Designing a minibinder against a Frankia 2'-5' RNA ligase

The binder covers a surface of the Frankia 2'-5' RNA ligase made mostly of loops, where exposed hydrophobic side chains surround histidines and threonines and charged residues line the edges. It is a helical protein of 94 residues, and its second helix makes most of the contact. All structures and all gains, losses and ties below are computed, not measured.

Target: MKDSVRSIGVAIGIPEPFRTELRDWRRRLGDPNAALIVPHVTLLGPTEVASSELPLIEEHLAEVAAGHEAFVIHLRGSGTFRPLSPVVFVTLAMGTSCCELLEKAVRSGPLDRPTRFSYHPHVTVAHELDEAALDRAFDLLAEYRAQFEVTGFELYERGDDCAWRQLRHFPFAGGGGRTRWQDDELR

Starting binder: SAVERIVENLEYLAREVPSMSPDEAKRQIDIFMSGAEDVMMLHPELEDLMRKVNEAYSEFLDAVEGEEDEDKIKDIKIKLRDGFVQALEDYYAQ

Structure prediction before any mutation:
């Protein structure tokens, strides 16, 4: 049957120049899968959906985006989920609360799943490395800094080759909110 | 491999959960699940395992909420361990 199951995710993409910086870090650290996933902040991890559900999911994501405004993320320093998971990441110094609100909104409606673990927004840099390489990643990324405005988020799909490809970008309604207060000033 | 380490760490959690407080179990399982989600993005073979783990964890959170009876809490933790063990057995059978 062709009413197939698709594997999707929802994430905030990291803009340039930081996207390239973080991909370069992944390559320097020896992550063999650096090309399969762009640097991102996850809002919804791998989730199986029927192909027929995608239009409703996209409508939901557009409504979520329309209800949010642009905000700033500061990336600052390194973190890890070790010893329980072999993951090293860059942490958020600012933007965590906005990411948490987005994550909750995304995981509602047609994407409401019984996911019960705490959400910790982060940008993964290393997880296919041995412990010595993970130690190096943790130490080297301790000084990493980036700051950028988030103006929307993306729907991604995992292909049979395990590469994640963007299906659609969902812009925030940030222009509307800013225009409104500026209109009061001009009038 | 990252997959082998996720599976080994789940085995560790299954063994140790009955001896943890509910708060410590929640803390460790939350960290485990967060990292497993990252690994699962590139390893779809973990998806069934992690779905069953999440189901067992969800049942634990519902059952332990507001519970003060230490004998019941012990039984709830044993049920969580058994759920993790069943998920691991199903994983190895494939």
């Amino acid at each position: 049957m062709k009413d197939s199951v698709r594997s999707i995710g929802v994430a905030i993409g990291i803009p340039e120049p930081f996207r390239t910086e973080l991909r370069d870090w992944r390559r320097r650290l020896g992550d063999p899968n650096a090309a399969l996933i762009v640097p991102h902040v996850t809002l919804l991890g791998p989730t199986e959906v029927a192909s027929s559900e995608l239009p409703l999911i996209e409508e939901h994501l557009a409504e979520v985006a329309a209800g949010h405004e642009a905000f700033v993320i500061h990336l600052r320093g390194s973190g890890t989920f070790r010893p329980l998971s072999p993951v090293v990441f860059v942490t958020l110094a600012m933007g965590t609360s906005c990411c948490e609100l987005l994550e909750k909104a995304v995981r509602s409606g047609p994407l409401d799943r019984p996911t019960r673990f705490s959400y910790h927004p982060h940008v993964t840099v290393a997880h296919e490395l041995d412990e010595a390489a993970l130690d190096r990643a943790f130490d080297l990324l301790a000084e990493y800094r980036a700051q950028f405005e988030v103006t929307g988020f993306e729907l991604y799909e995992r292909g049979d080759d395990c590469a994640w490809r963007q299906l659609r970008h969902f812009p925030f309604a940030g222009g509307g909110g800013r225009t409104r207060w500026q209109d009061d000033e001009l009038r | 491999s990252a997959v082998e380490r996720i599976v080994e760490n789940l085995e560790y959690l299954a063994r140790e959960v009955p001896s943890m407080s509910p708060d410590e179990a929640k803390r460790q399982i939350d960290i485990f699940m967060s990292g497993a989600e990252d690994v699962m993005m590139l390893h779809p073979e973990l998806e069934d395992l992690m779905r069953k783990v999440n189901e067992a964890y969800s049942e634990f959170l519902d059952a332990v909420e507001g519970e003060e009876d230490e004998d019941k809490i012990k039984d709830i933790k044993i049920k969580l361990r058994d759920g993790f063990v069943q998920a691991l057995e199903d994983y190895y059978a494939q």

Each round alters the running best. Substituted positions belong to the binder, and the residues they touch belong to the target.

Round 1. Serine 34 to isoleucine changes a helix 2 residue resting against the target's Phe81. The predicted hold on the target tightens, and this becomes the running best. Ile34 keeps Phe81 and also reaches Phe117 and His120. A branched, nonpolar side chain probably suits these rings better than a small, polar one.

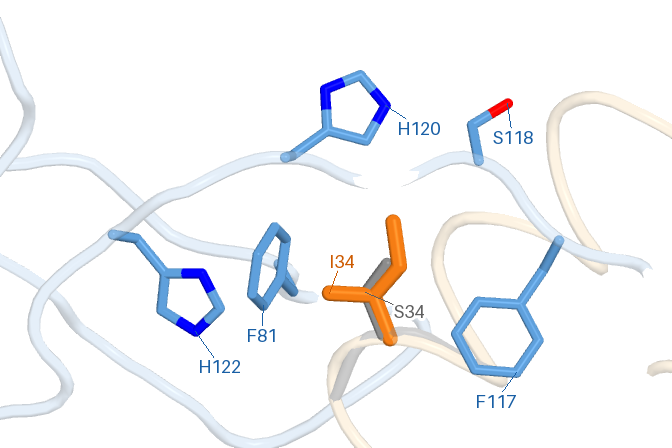
Serine 34 (gray) to isoleucine (orange), with the target's Phe81, Phe117 and His120 in blue. Only one of the repeated predictions is pictured each time, with dashes for its possible hydrogen bonds; the text follows the consensus of the predictions, so the two can differ.

Round 2. Isoleucine 6 to methionine alters a helix 1 contact with the target's Pro86. The variant is predicted to bind comparably to the running best and is not kept. Methionine meets the same proline, so either hydrophobic shape seems to serve.

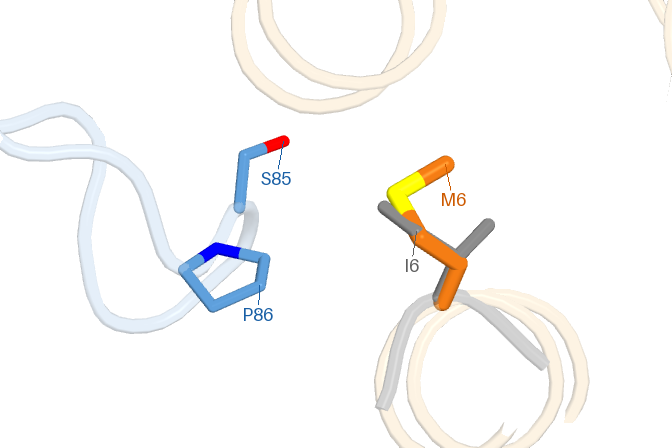
Isoleucine 6 to methionine, beside the target's Ser85 and Pro86.

Round 3. Asparagine 9 to histidine comes with glutamate 37 to aspartate. Asn9, in helix 1, hydrogen-bonds to the target's backbone at Pro83 and Leu84, while Glu37, in helix 2, touches Gly45 and forms a salt bridge with Arg107. Predicted affinity declines, and both substitutions are dropped. His9 preserves the hydrogen bonds, but Asp37 trades both partners for Phe117. The shorter acid is a plausible cause, though this round cannot separate the two.

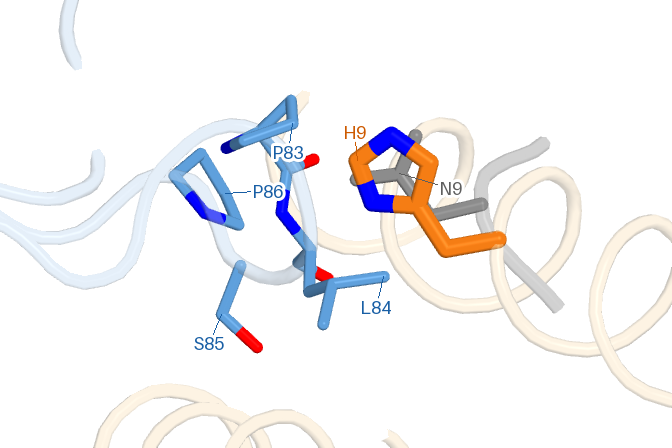
Asparagine 9 to histidine, beside the target's Pro83 and Leu84.

Round 4. Methionine 40 to lysine replaces a helix 2 side chain lying against the target's Pro46. This appears to impair modelled binding, so methionine stays. Lys40 still touches Pro46 and adds a hydrogen bond to its backbone, but the binder's Glu37 loses Gly45 and Arg107. A positive charge may be unwelcome at this nonpolar contact near the target's Arg158.

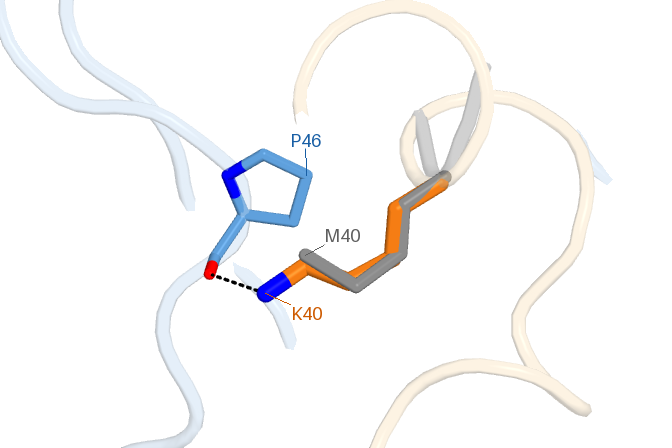
Methionine 40 to lysine, beside the target's Pro46.

Round 5. Asparagine 9 to glycine comes with glutamate 47 to aspartate. Asn9 bonds to the target's backbone at Pro83 and Leu84, and Glu47, in helix 3, pairs with Arg158 close to the similarly charged Glu48. The computed hold is tighter, and both substitutions carry forward. Gly9 gives up the hydrogen bonds and only grazes Leu84, Asp47 keeps both charged neighbors, and the binder's Asp38 gains packing against the target's Thr124. The fit may have shifted favorably, but neither substitution can be credited alone.

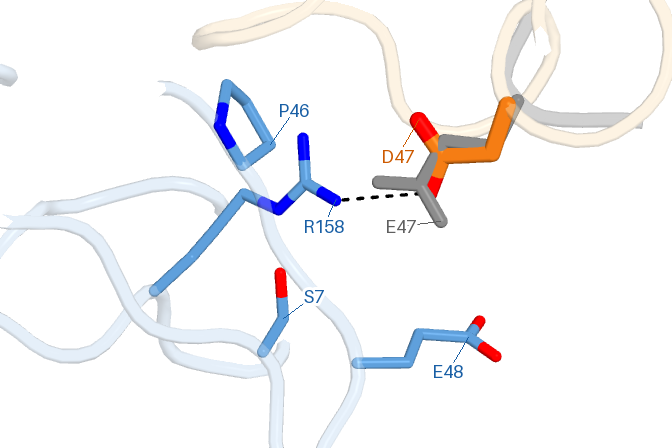
Glutamate 47 to aspartate, with the target's Glu48 and Arg158.

Round 6. Leucine 42 to valine shortens a residue at the end of helix 2 that touches the target's Asn33, Leu36, Ile37 and His127. Predicted binding is on a par with the running best, which stands. Valine exchanges His127 for Cys162 and retains the rest, apparently enough hydrophobic contact for this patch.

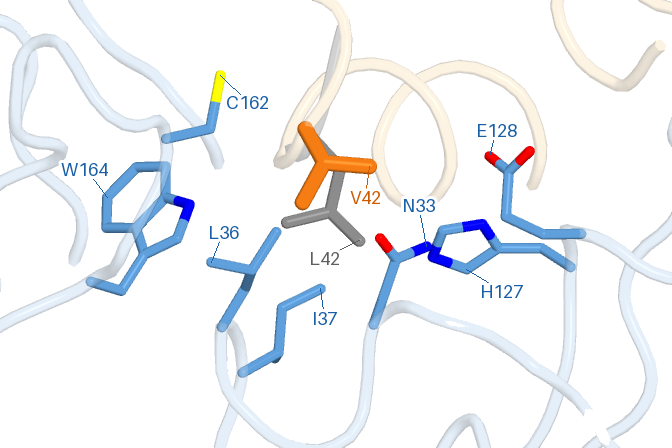
Leucine 42 to valine, among the target's Asn33, Leu36, Ile37, His127 and Cys162.

Round 7. Glutamate 37 to glutamine removes the charge from a side chain that now touches the target's Gly45 and Phe117 and pairs with Arg107. Predicted affinity holds steady, and glutamate stays. Gln37 keeps only Gly45, suggesting that the salt bridge contributes little overall.

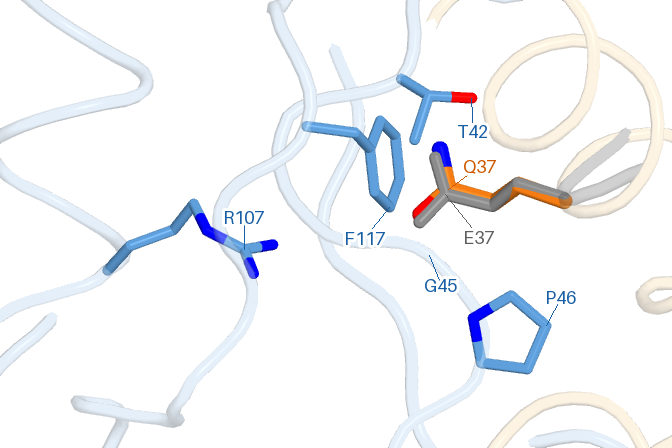
Glutamate 37 to glutamine, near the target's Gly45, Arg107 and Phe117.

Round 8. Isoleucine 34 to threonine changes the residue lying against the target's Phe81, Phe117 and His120. It appears to have little effect on computed binding and is not adopted. Thr34 touches only Phe81, so the extra ring contacts cannot fully explain round 1. What threonine shares with isoleucine, and serine lacks, is a methyl-bearing branch near the backbone, which may be enough.

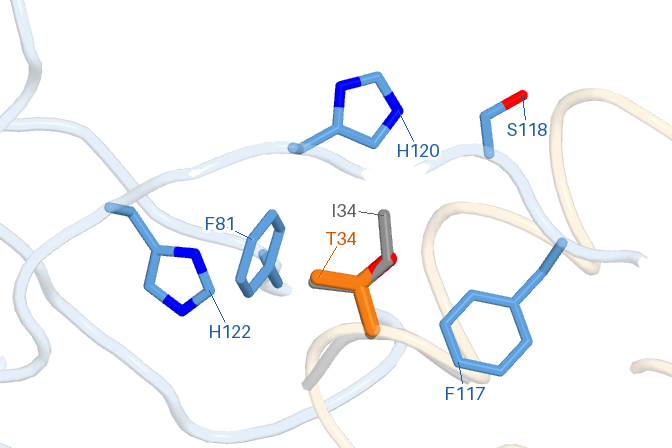
Isoleucine 34 to threonine, with the target's Phe81, Phe117 and His120.

Round 9. Glutamine 28 to phenylalanine puts a ring where helix 2 meets the target's Leu84. The modelled hold is neither tighter nor looser, so glutamine remains. Phe28 also touches just Leu84, perhaps too peripherally for added hydrophobicity to matter.

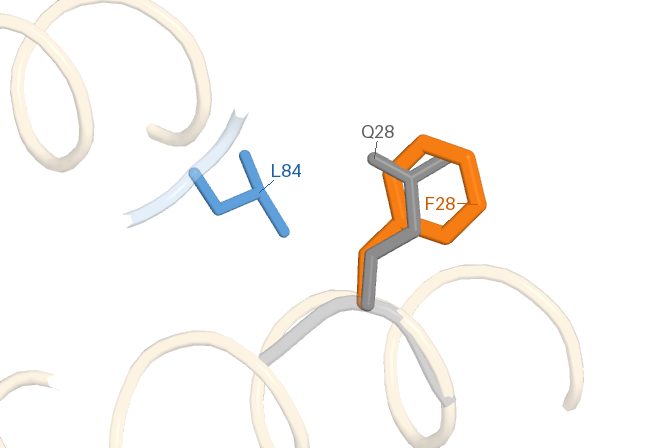
Glutamine 28 to phenylalanine, beside the target's Leu84.

Round 10. Aspartate 47 to alanine removes the acid near the target's Arg158 and Glu48. The variant is expected to bind about as well as the running best and is set aside. Ala47 makes no lasting contact with the target. Losing attraction to the arginine may be offset by losing repulsion from the glutamate.

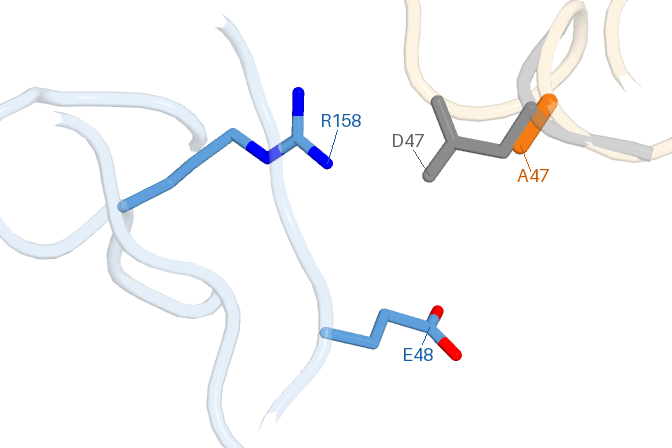
Aspartate 47 to alanine, with the target's Glu48 and Arg158.

Round 11. Glutamate 37 to aspartate, this time alone, shortens the side chain touching the target's Gly45, Phe117 and Arg107. Predicted affinity falls, and the variant is discarded. Asp37 retains only Phe117. Since neutral glutamine is tolerated, reach toward Gly45 probably matters more than charge. This substitution could also account for round 3.

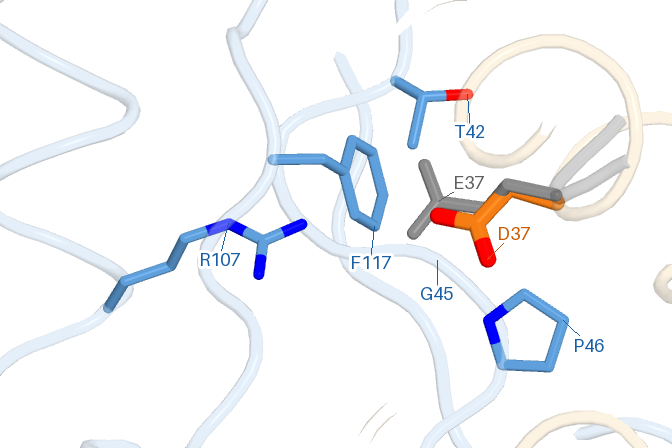
Glutamate 37 to aspartate, near the target's Gly45, Arg107 and Phe117.

Round 12. Alanine 36 to leucine enlarges a helix 2 residue that only brushes the target's Ser85. It appears to improve predicted binding and joins the running best. Leu36 itself makes no persistent target contact, but the binder's Met50 now meets the target's Phe117, while its Val39 leaves His127. The benefit may be indirect, through packing between the binder's helices.

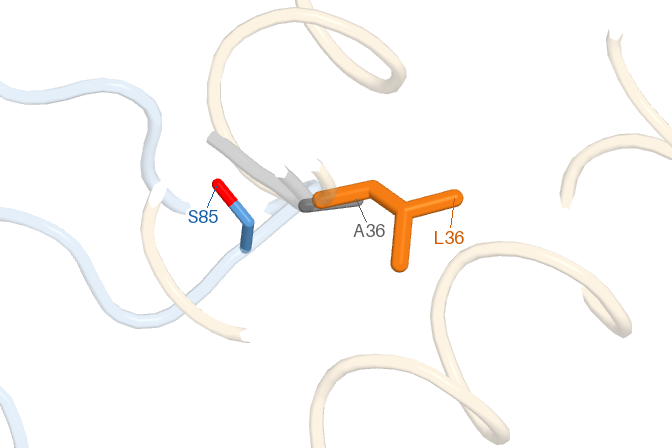
Alanine 36 to leucine, near the target's Ser85.

Round 13. Isoleucine 34 to threonine returns with Leu36 in place, again changing the contact with the target's Phe81, Phe117 and His120. The predicted hold is essentially unchanged, and isoleucine stays. Threonine once more touches only Phe81, supporting the idea that a small branched side chain suffices.

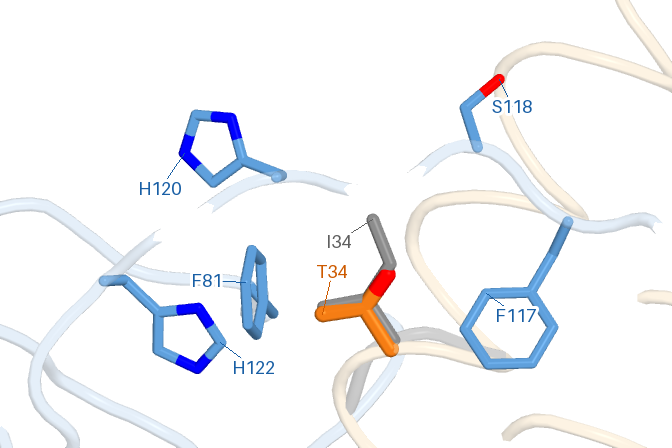
Isoleucine 34 to threonine, with the target's Phe81, Phe117 and His120.

Round 14. Valine 39 to alanine trims a helix 2 residue now resting on the target's Pro86. The variant is a weaker predicted binder than the running best and is dropped. Ala39 has no stable target contact, the binder's Ile6 loses Ser85 and Pro86, and the backbone of its Met41 loses a hydrogen bond to Arg158. Valine's bulk likely helps seat both helices against the target.

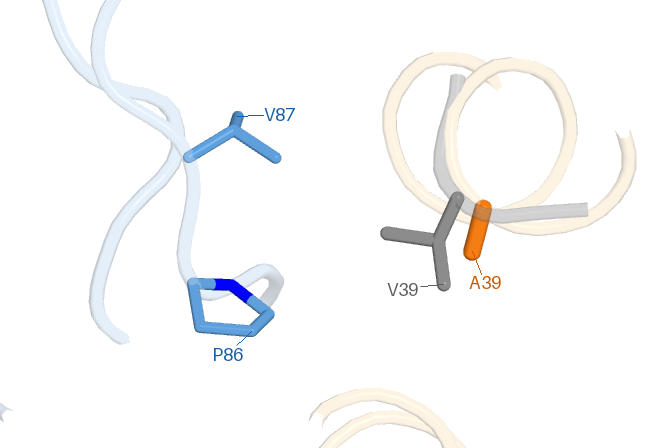
Valine 39 to alanine, beside the target's Pro86 and Val87.

Round 15. Glycine 35 to arginine comes with leucine 61 to valine. Gly35, in helix 2, lightly touches the target's Phe81, Ser85 and Val87, while Leu61, in helix 3, lies against Arg116. Predicted affinity declines sharply, and neither is kept. Val61 retains Arg116. Arg35 presses on Ser85, Pro86 and Val87, while the binder's Ile6 loses Ser85 and its Leu13 and Ile31 lose Leu84. The bulky arginine may wedge this loop away, although it is not tested alone.

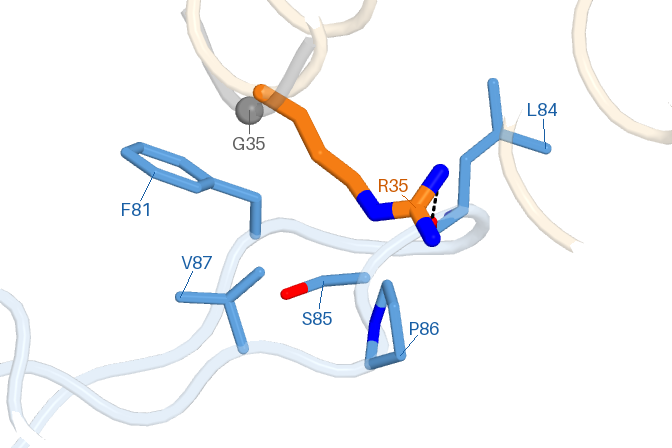
Glycine 35 to arginine, with the target's Phe81 and the Leu84 to Val87 loop.

The overall best comes from round 12 and carries Gly9, Ile34, Leu36 and Asp47. It is predicted to bind far better than the start, with a confidently modelled interface.

Final binder: SAVERIVEGLEYLAREVPSMSPDEAKRQIDIFMIGLEDVMMLHPELDDLMRKVNEAYSEFLDAVEGEEDEDKIKDIKIKLRDGFVQALEDYYAQ

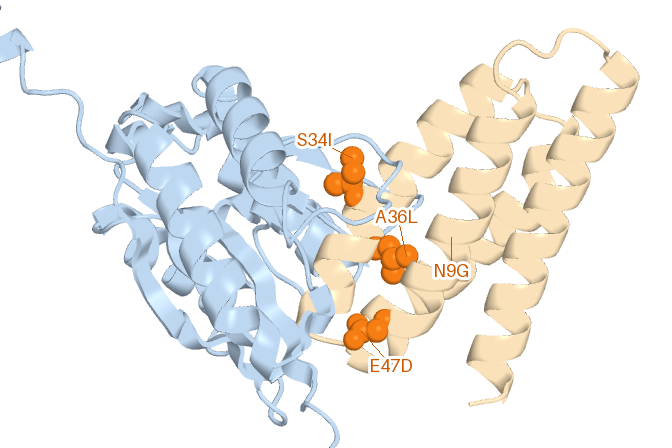
The final complex, with the target pale blue, the binder pale orange and the side chains that differ from the start as orange spheres.

Against this target, the predictions favor a largely hydrophobic helix 2: a branched residue at 34 against the target's Phe81, valine over alanine at 39 against Pro86, methionine over lysine at 40 against Pro46, and leucine or valine at 42 against Leu36 and Ile37. Binder position 37 does best with the length of glutamate or glutamine, and 36 with leucine behind the interface. Binder positions 6, 28 and 47 tolerate the alternatives tried.

Other modelled contacts go untested. The binder's Asp38 hydrogen-bonds to the target's His122 and Thr124, its Met41 lies against Ile37, Pro46 and Trp164, and its helix 3 meets Arg116 and Phe117. The predictions argue against shortening binder residues 37 or 39, placing lysine at 40 and, less certainly, crowding the target's Leu84 to Val87 loop with a large side chain at 35.